Recognition of Dinophyceae 4a-hydroxytetrahydrobiopterin dehydratase by an antibody Fv

The target is 4a-hydroxytetrahydrobiopterin dehydratase from Dinophyceae: MASSALRRLSGVEVSKAMGKLSPQWRLSSDSSECIHRTFQFRDFIGAFGFMSRVALVAEKADHHPNWSNVYSTVEVKLWTHDAGGLTDKDFSLASAMDKAAADTGLADGTS

The starting Fv, with heavy and light chains each numbered sequentially, is: VH: QVQLVQSGAEVKKPGASVKVSCKASGYTFTDYALNWMRQAPGQGLEWMGWITPWLDIATYADKFQGRVTFTLDTSISTAYMELSRLRSDDTAVYYCARARNPYYTATGLDIWGQGTLVTVSS VL: DVVMTQSPLSLPVTLGQPASISCRSSQSLVNSKGNSYLHWYLQKPGQSPQLLIYEASNRASGVPDRFSGSGSGTDFTLKISRVEAEDVGVYYCMQTLRLPLTFGQGTKLEIK

In silico complex, binder last:
């Protein structure tokens, strides 16, 4: 039987993947497992540039963030609905976001 | 100058293990997935799995689950594939290859290693 | 698993003539947005595979424009407008939509 591309990560795999991300990512464990981070940029152009770069990655991966933008702030929440938790798609998108943020210029200079 | 260089040919007996290395150069190793394939003599290509260096998470084809392990040493930009409990039908050329897009796995493989012949004979 | 079926398996061609290789998948390789997860490789004698076409129709860097890819859904075609001696080898299609990733059986192109 062919295995699905969709695979929920184990707790050990989640811990490992969290260690690869910026320390500003947080794991939520309430009603549903997700990761989240708030990005602060110098200005709106930084925030919009970040979102535009991430949008290209998200569209290619067919995996899109739950996010919002107010001026220079972008709030992000990632999970995989069909897995009921976290998959490698969530962490890969988070990794791409960390890189895009570093390239775009964060207000406080954090990754 | 982007390249993947694999370790040399190996001769093994049934039941042994083999570990093939794949050293990357000319690109940011941690940004691109590495895939492992094999090709038995006179036969086609078979995908064994991939590893994402930015997560250090491996995904294996079901056929190899439990016998193959992918690992990394990012300090030397090197990936490893170890196949255990070798059988004569594991005789093949083993390849590593890079996914063409960073942080994305569902794409073509644009850089291939030169291949490593593993011969399993009694 | 998604089964990839190539035809023909052996393709003798006269130099300068066109060639066409078919790849059929057991499941659609197009996502809801129309992106194709089908790629073509050439393995020349004694060499590693090299990427020719990615995402059904895009030529990889350095690939001559006599190579073209087309198709959608389950049926894909690689065409060579004029075969040259350097085109000899085995051609493989590969799908990347579903795990495990799978290749076609290969098409051996030879000059007759």
């Amino acid at each position: 039987m062919a295995s699905s591309a969709l695979r929920r990560l184990s707790g050990v795999e989640v811990s490992k993947a969290m260690g690869k991300l910026s320390p500003q990512w947080r794991l939520s464990s309430d009603s549903s497992e997700c990761i989240h981070r708030t990005f602060q940029f110098r200005d709106f152009i930084g925030a919009f540039g970040f979102m535009s770069r991430v949008a290209l990655v998200a569209e290619k991966a067919d995996h899109h963030p739950n996010w919002s933008n107010v001026y220079s702030t972008v709030e992000v929440k990632l999970w995989t609905h069909d897995a009921g938790g976290l998959t490698d798609k969530d962490f890969s998108l988070a990794s791409a976001m960390d890189k895009a943020a570093a390239d775009t210029g964060l207000a406080d200079g954090t990754s | 100058q982007v390249q993947l260089v694999q370790s040399g040919a190996e001769v093994k007996k049934p039941g042994a293990s083999v570990k093939v290395s794949c050293k990357a150069s000319g690109y940011t190793f941690t940004d691109y997935a590495l895939n492992w394939m094999r090709q038995a003599p006179g036969q086609g290509l078979e995908w064994m799995g991939w590893i994402t260096p930015w997560l250090d998470i491996a995904t294996y084809a079901d056929k190899f689950q439990g016998r193959v392990t992918f690992t990394l040493d990012t300090s030397i930009s090197t990936a490893y594939m170890e196949l255990s409990r070798l059988r004569s039908d594991d005789t093949a050329v083993y390849y590593c290859a890079r996914a063409r897009n960073p942080y994305y796995t569902a794409t073509g493989l644009d850089i291939w290693g030169q291949g490593t012949l593993v011969t399993v004979s009694s | 698993d998604v089964v990839m079926t190539q035809s023909p398996l052996s393709l003798p061609v006269t130099l300068g003539q066109p060639a066409s290789i078919s790849c059929r998948s057991s499941q659609s390789l197009v996502n809801s947005k129309g992106n194709s997860y089908l790629h073509w490789y050439l393995q020349k004698p004694g060499q590693s595979p090299q990427l020719l076409i990615y995402e059904a129709s895009n030529r990889a860097s350095g690939v001559p424009d006599r190579f073209s890819g087309s198709g959608s859904g389950t049926d894909f075609t690689l065409k060579i407008s004029r075969v040259e001696a350097e085109d000899v080898g085995v051609y493989y299609c590969m799908q990347t939509l579903r795990l495990p990733l799978t290749f076609g059986q290969g098409t051996k192109l030879e000059i007759k």

All structures and effects on binding described here are computed, and none has been measured.

Consider first light L99D, in CDR-L3. It is predicted to hurt binding severely. The leucine rests against target A5, whereas the aspartate mutant cannot be placed reliably on the target. A charge is probably ill suited to this small nonpolar contact, and the starting design remains the current lead.

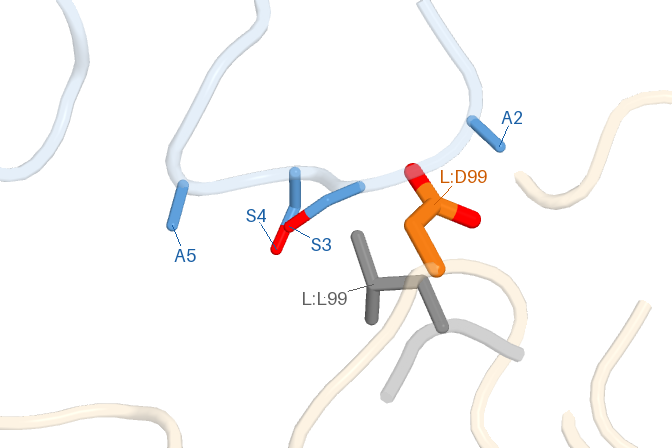
Light L99D near target A2, S3, S4 and A5, with the old side chain gray, the new one orange and target residues blue. These views use one predicted model apiece and draw its polar contacts as dashes; the text follows the consensus of the predictions, so the two can differ.

With light L97F, also in CDR-L3, predicted binding rises. The leucine only grazes target A5, while the phenylalanine lies against target S4 and forms a main-chain hydrogen bond with A5. The broader side chain may help align the two backbones. This mutant becomes the current lead.

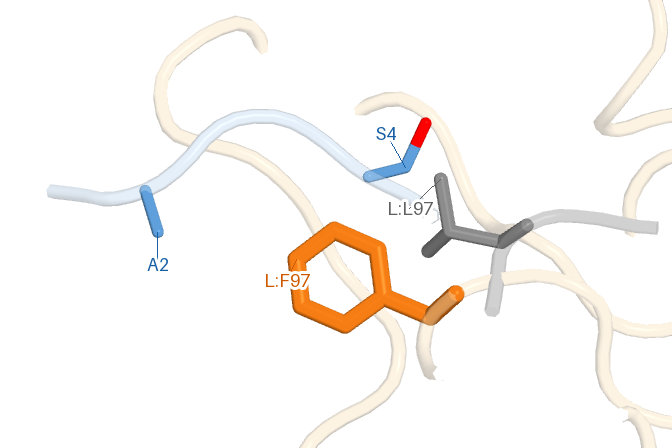
Light L97F beside target A2 and S4.

The modeled complex suggests that heavy I57V, in CDR-H2, greatly loosens binding relative to the current lead. Isoleucine fits against target L9 and E13, but valine, one carbon smaller, scarcely reaches them or target R7. Nonpolar character alone seems insufficient without the reach, and isoleucine stays.

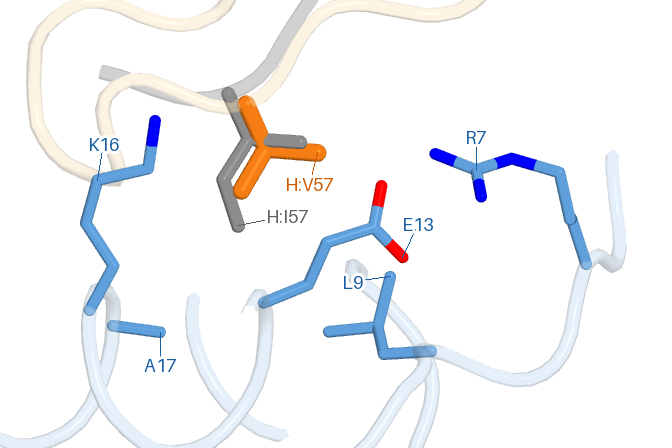
Heavy I57V among target R7, L9, E13, K16 and A17.

Take next heavy P53V + Y104F, in CDR-H2 and CDR-H3. The pair is expected to help binding. Proline brushes target K20 and valine holds no lasting contact, but nearby heavy L55 gains packing against target A17. Phenylalanine covers target K60 and A61 as tyrosine does. Replacing proline may let CDR-H2 settle, although neither mutation can be credited alone. Both are carried forward.

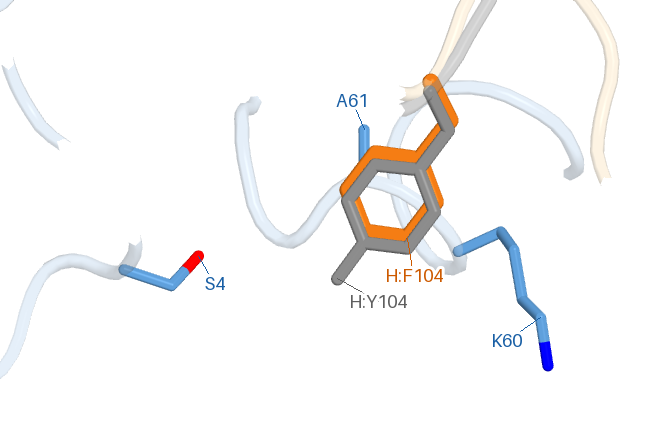
Heavy Y104F with target S4, K60 and A61.

Given heavy L55K, in CDR-H2, computed binding drops steeply. The leucine nestles among target A17, D88 and F91, and with lysine no dependable arrangement of the complex emerges. Despite its aspartate, this patch appears to need a nonpolar partner. Leucine is retained.

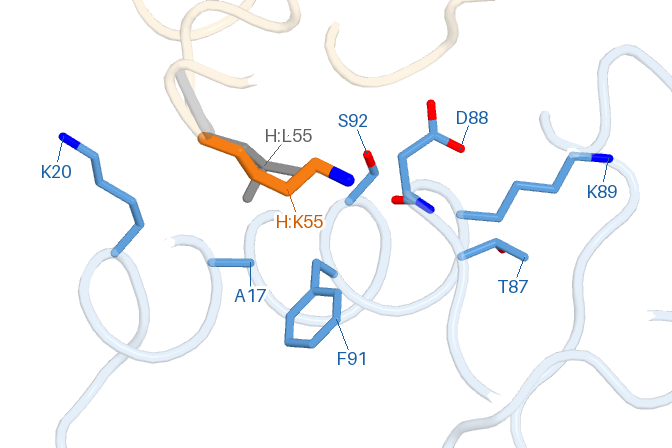
Heavy L55K, overlaid on the earlier design's pose, near target A17, K20, D88 and F91.

Modeling indicates that light Y37R + L101F, in CDR-L1 and CDR-L3, leaves binding about the same. Arginine trades the tyrosine's packing against target S4 for a hydrogen bond to the target K60 backbone, and phenylalanine reaches target A5 where leucine has no steady partner. Light K33 loses its salt bridge to target E59, perhaps offsetting these gains. Neither mutation is kept.

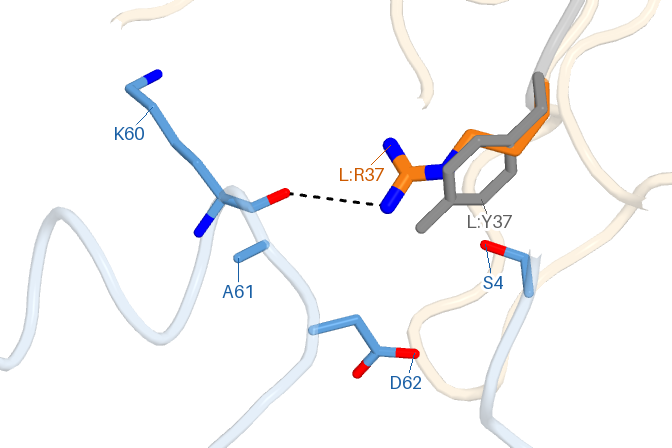
Light Y37R near target S4, K60, A61 and D62.

Now consider heavy A106H + light Y37E, in CDR-H3 and CDR-L1. The combination is predicted to hurt binding. Histidine presses against target S4 and A5, which alanine only skims, and hydrogen bonds to the A5 backbone. Glutamate replaces the tyrosine's packing against target S4 with a hydrogen bond, and light S32 takes over from light N31 in bonding to target D62. These mostly favorable-looking contacts do not explain the decline. The current lead stands.

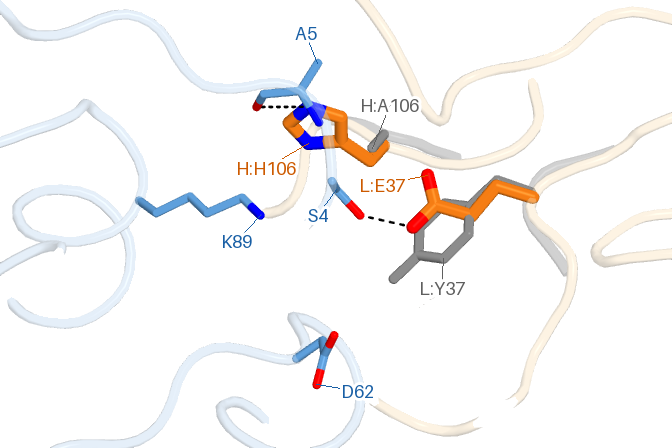
Heavy A106H + light Y37E with target S4, A5, D62 and K89.

With heavy W54F + light K33F, in CDR-H2 and CDR-L1, predicted binding falls. The heavy-chain phenylalanine still touches target S92 but lacks the ring NH with which tryptophan can hydrogen bond. The lysine's salt bridges to target E59 and D62 and hydrogen bond to target H64 give way to simple packing against E59 and H64. Either loss of polar pairing could be responsible, and both mutations are discarded.

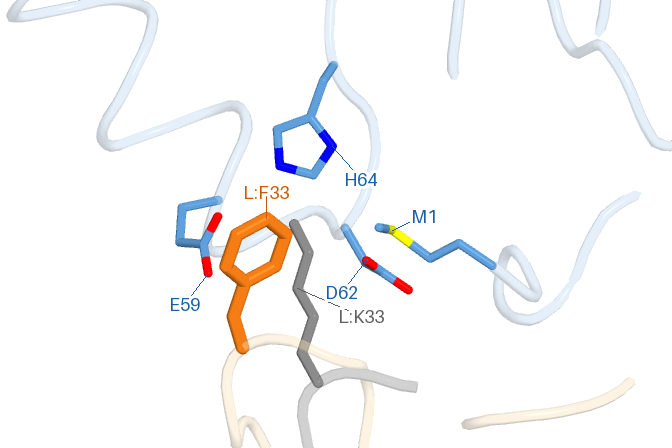
Light K33F beside target M1, E59, D62 and H64.

The modeled complex suggests that heavy D56E + A58K, in CDR-H2, loosens binding. Glutamate preserves the aspartate's packing and backbone hydrogen bond with target K16 but loses the salt bridge. Lysine keeps the alanine's backbone bond to target R7 while bringing positive charge close to K16, and heavy I57 slips off target E13. Poorer charge pairing is a plausible cause. The pair is set aside.

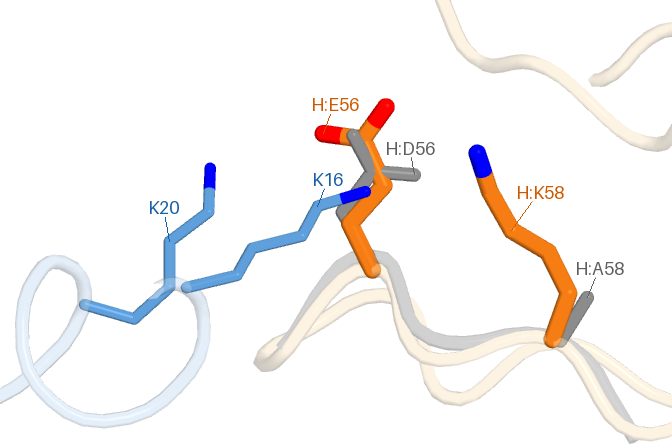
Heavy D56E + A58K near target K16 and K20.

Turn to heavy R100Q + light N31P, in CDR-H3 and CDR-L1. They make little predicted difference to binding. Glutamine removes a positive charge near target K60 and finds no stable contact. Proline gives up the asparagine's hydrogen bond to target D62, though light Y37 gains one, and light K33 loses its salt bridge to target E59. Gains and losses may cancel, and the current lead is unchanged.

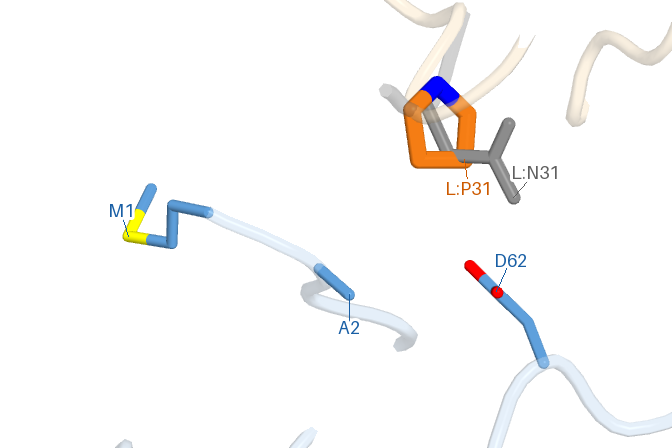
Light N31P with target M1, A2 and D62.

Given light Y37K alone, computed binding stays roughly level. Lysine hardly meets target S4, against which tyrosine packs. Light F97 also loses its packing there, as does heavy Y103 at target A96. The ring at light position 37 thus seems dispensable, but lysine offers no clear advantage and is not adopted.

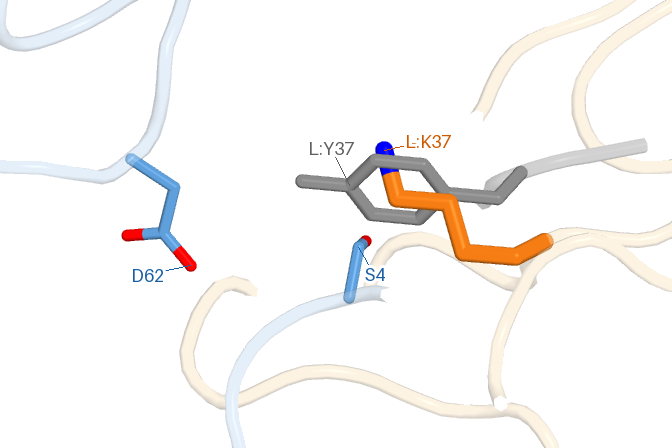
Light Y37K near target S4 and D62.

Modeling indicates that heavy I57N + light E55Y, in CDR-H2 and CDR-L2, weakens binding greatly. Asparagine abandons the isoleucine's contacts with target L9 and E13 to hydrogen bond with target D88, while tyrosine forfeits the glutamate's salt bridge to target K60. The Fv shifts, and CDR-H2 loses its hydrogen bonds to target R7 and packing against target A17. This agrees with a need for isoleucine's nonpolar bulk, though the lost salt bridge may contribute. Neither mutation is kept.

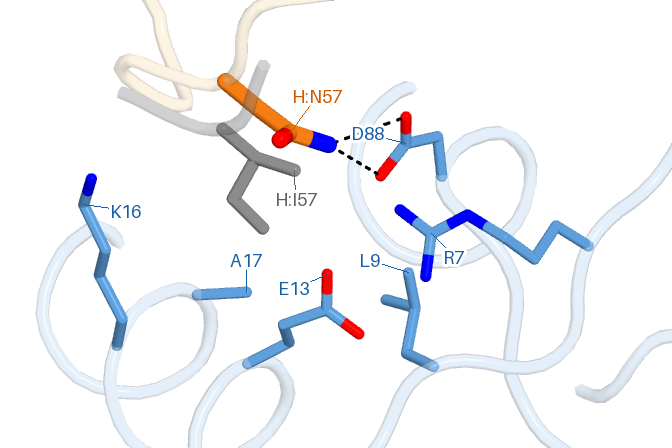
Heavy I57N among target R7, L9, E13 and D88.

Consider light N31G, in CDR-L1. It is expected to leave binding essentially unchanged. The asparagine's hydrogen bond to target D62 disappears, and glycine merely brushes target A2. Neighbors appear to compensate, since light S32 bonds to target D62 and light K33 to the target E59 backbone. The current lead keeps asparagine.

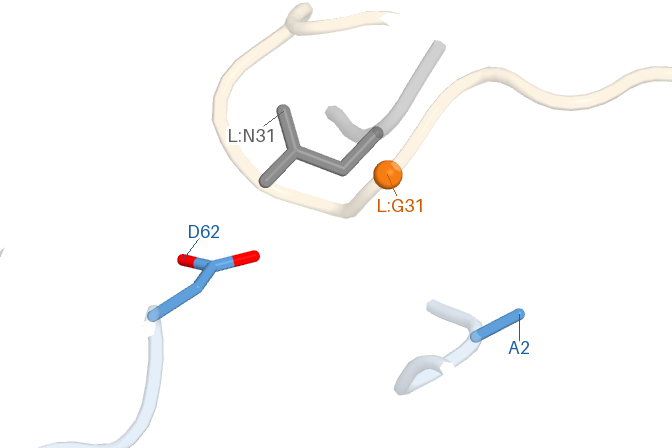
Light N31G beside target A2 and D62.

With heavy T52V + Y103I, in CDR-H2 and CDR-H3, predicted binding rises. Valine sits against target D88, which threonine only grazes. Isoleucine leaves the tyrosine's site on target S95, A96 and K99 for target V57. Meanwhile heavy W54 exchanges its contacts with target S92 for packing against target K20 and F91 and a backbone hydrogen bond to K20. A better nonpolar fit along the helices may explain the gain, though the two contributions cannot be separated. Both enter the current lead.

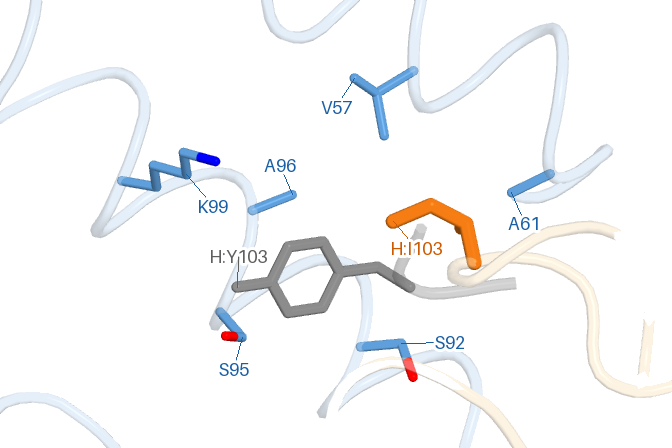
Heavy Y103I with target V57, A61, S95, A96 and K99.

The modeled complex suggests that heavy F104Y + light F97N, in CDR-H3 and CDR-L3, has little effect on binding. Tyrosine retains the contact with target A61, adds packing against target S4 and K89, and hydrogen bonds to S4. Asparagine preserves the main-chain bond to target A5 but loses the ring's packing against S4, and heavy W50 parts from target A5. The exchange seems even and is not carried forward.

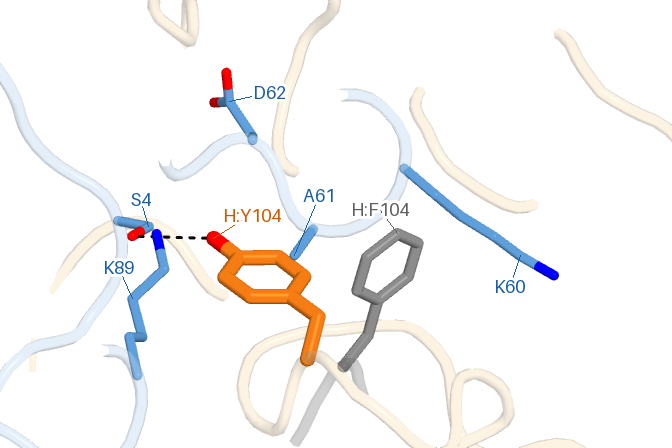
Heavy F104Y near target S4, A61 and K89.

The best design overall carries heavy T52V + P53V + Y103I + Y104F and light L97F. It has a confidently modeled interface and is predicted to bind far better than the starting Fv.

Its sequence is: VH: QVQLVQSGAEVKKPGASVKVSCKASGYTFTDYALNWMRQAPGQGLEWMGWIVVWLDIATYADKFQGRVTFTLDTSISTAYMELSRLRSDDTAVYYCARARNPIFTATGLDIWGQGTLVTVSS VL: DVVMTQSPLSLPVTLGQPASISCRSSQSLVNSKGNSYLHWYLQKPGQSPQLLIYEASNRASGVPDRFSGSGSGTDFTLKISRVEAEDVGVYYCMQTFRLPLTFGQGTKLEIK

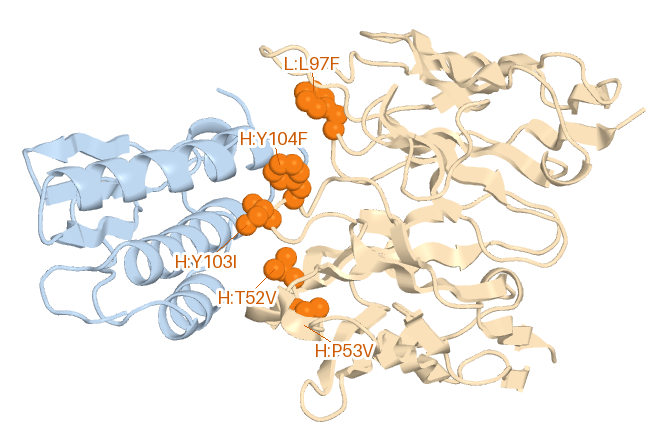
The whole final complex, with the target pale blue, the binder pale orange and side chains that differ from the start as orange spheres.

Against this target, the predictions favor a largely nonpolar CDR-H2, with heavy L55 against target A17, D88 and F91, heavy I57 reaching target L9 and E13, and heavy W54 against target K20, L21, F91 and S95. They also favor valines at heavy positions 52 and 53, with heavy I103 and F104 on target V57 and A61, although these are supported only as pairs. Near the target's N terminus, they favor a ring at light position 97 and leucine at light position 99.

The preferred charges are complementary, with heavy D56 facing target K16 and light K33 facing target E59 and D62, again on evidence from double mutants. Light positions 31 and 37 tolerate some substitution. The changes most clearly to avoid, as modeled, are a charge in place of heavy L55 or light L99 and a shorter side chain at heavy position 57.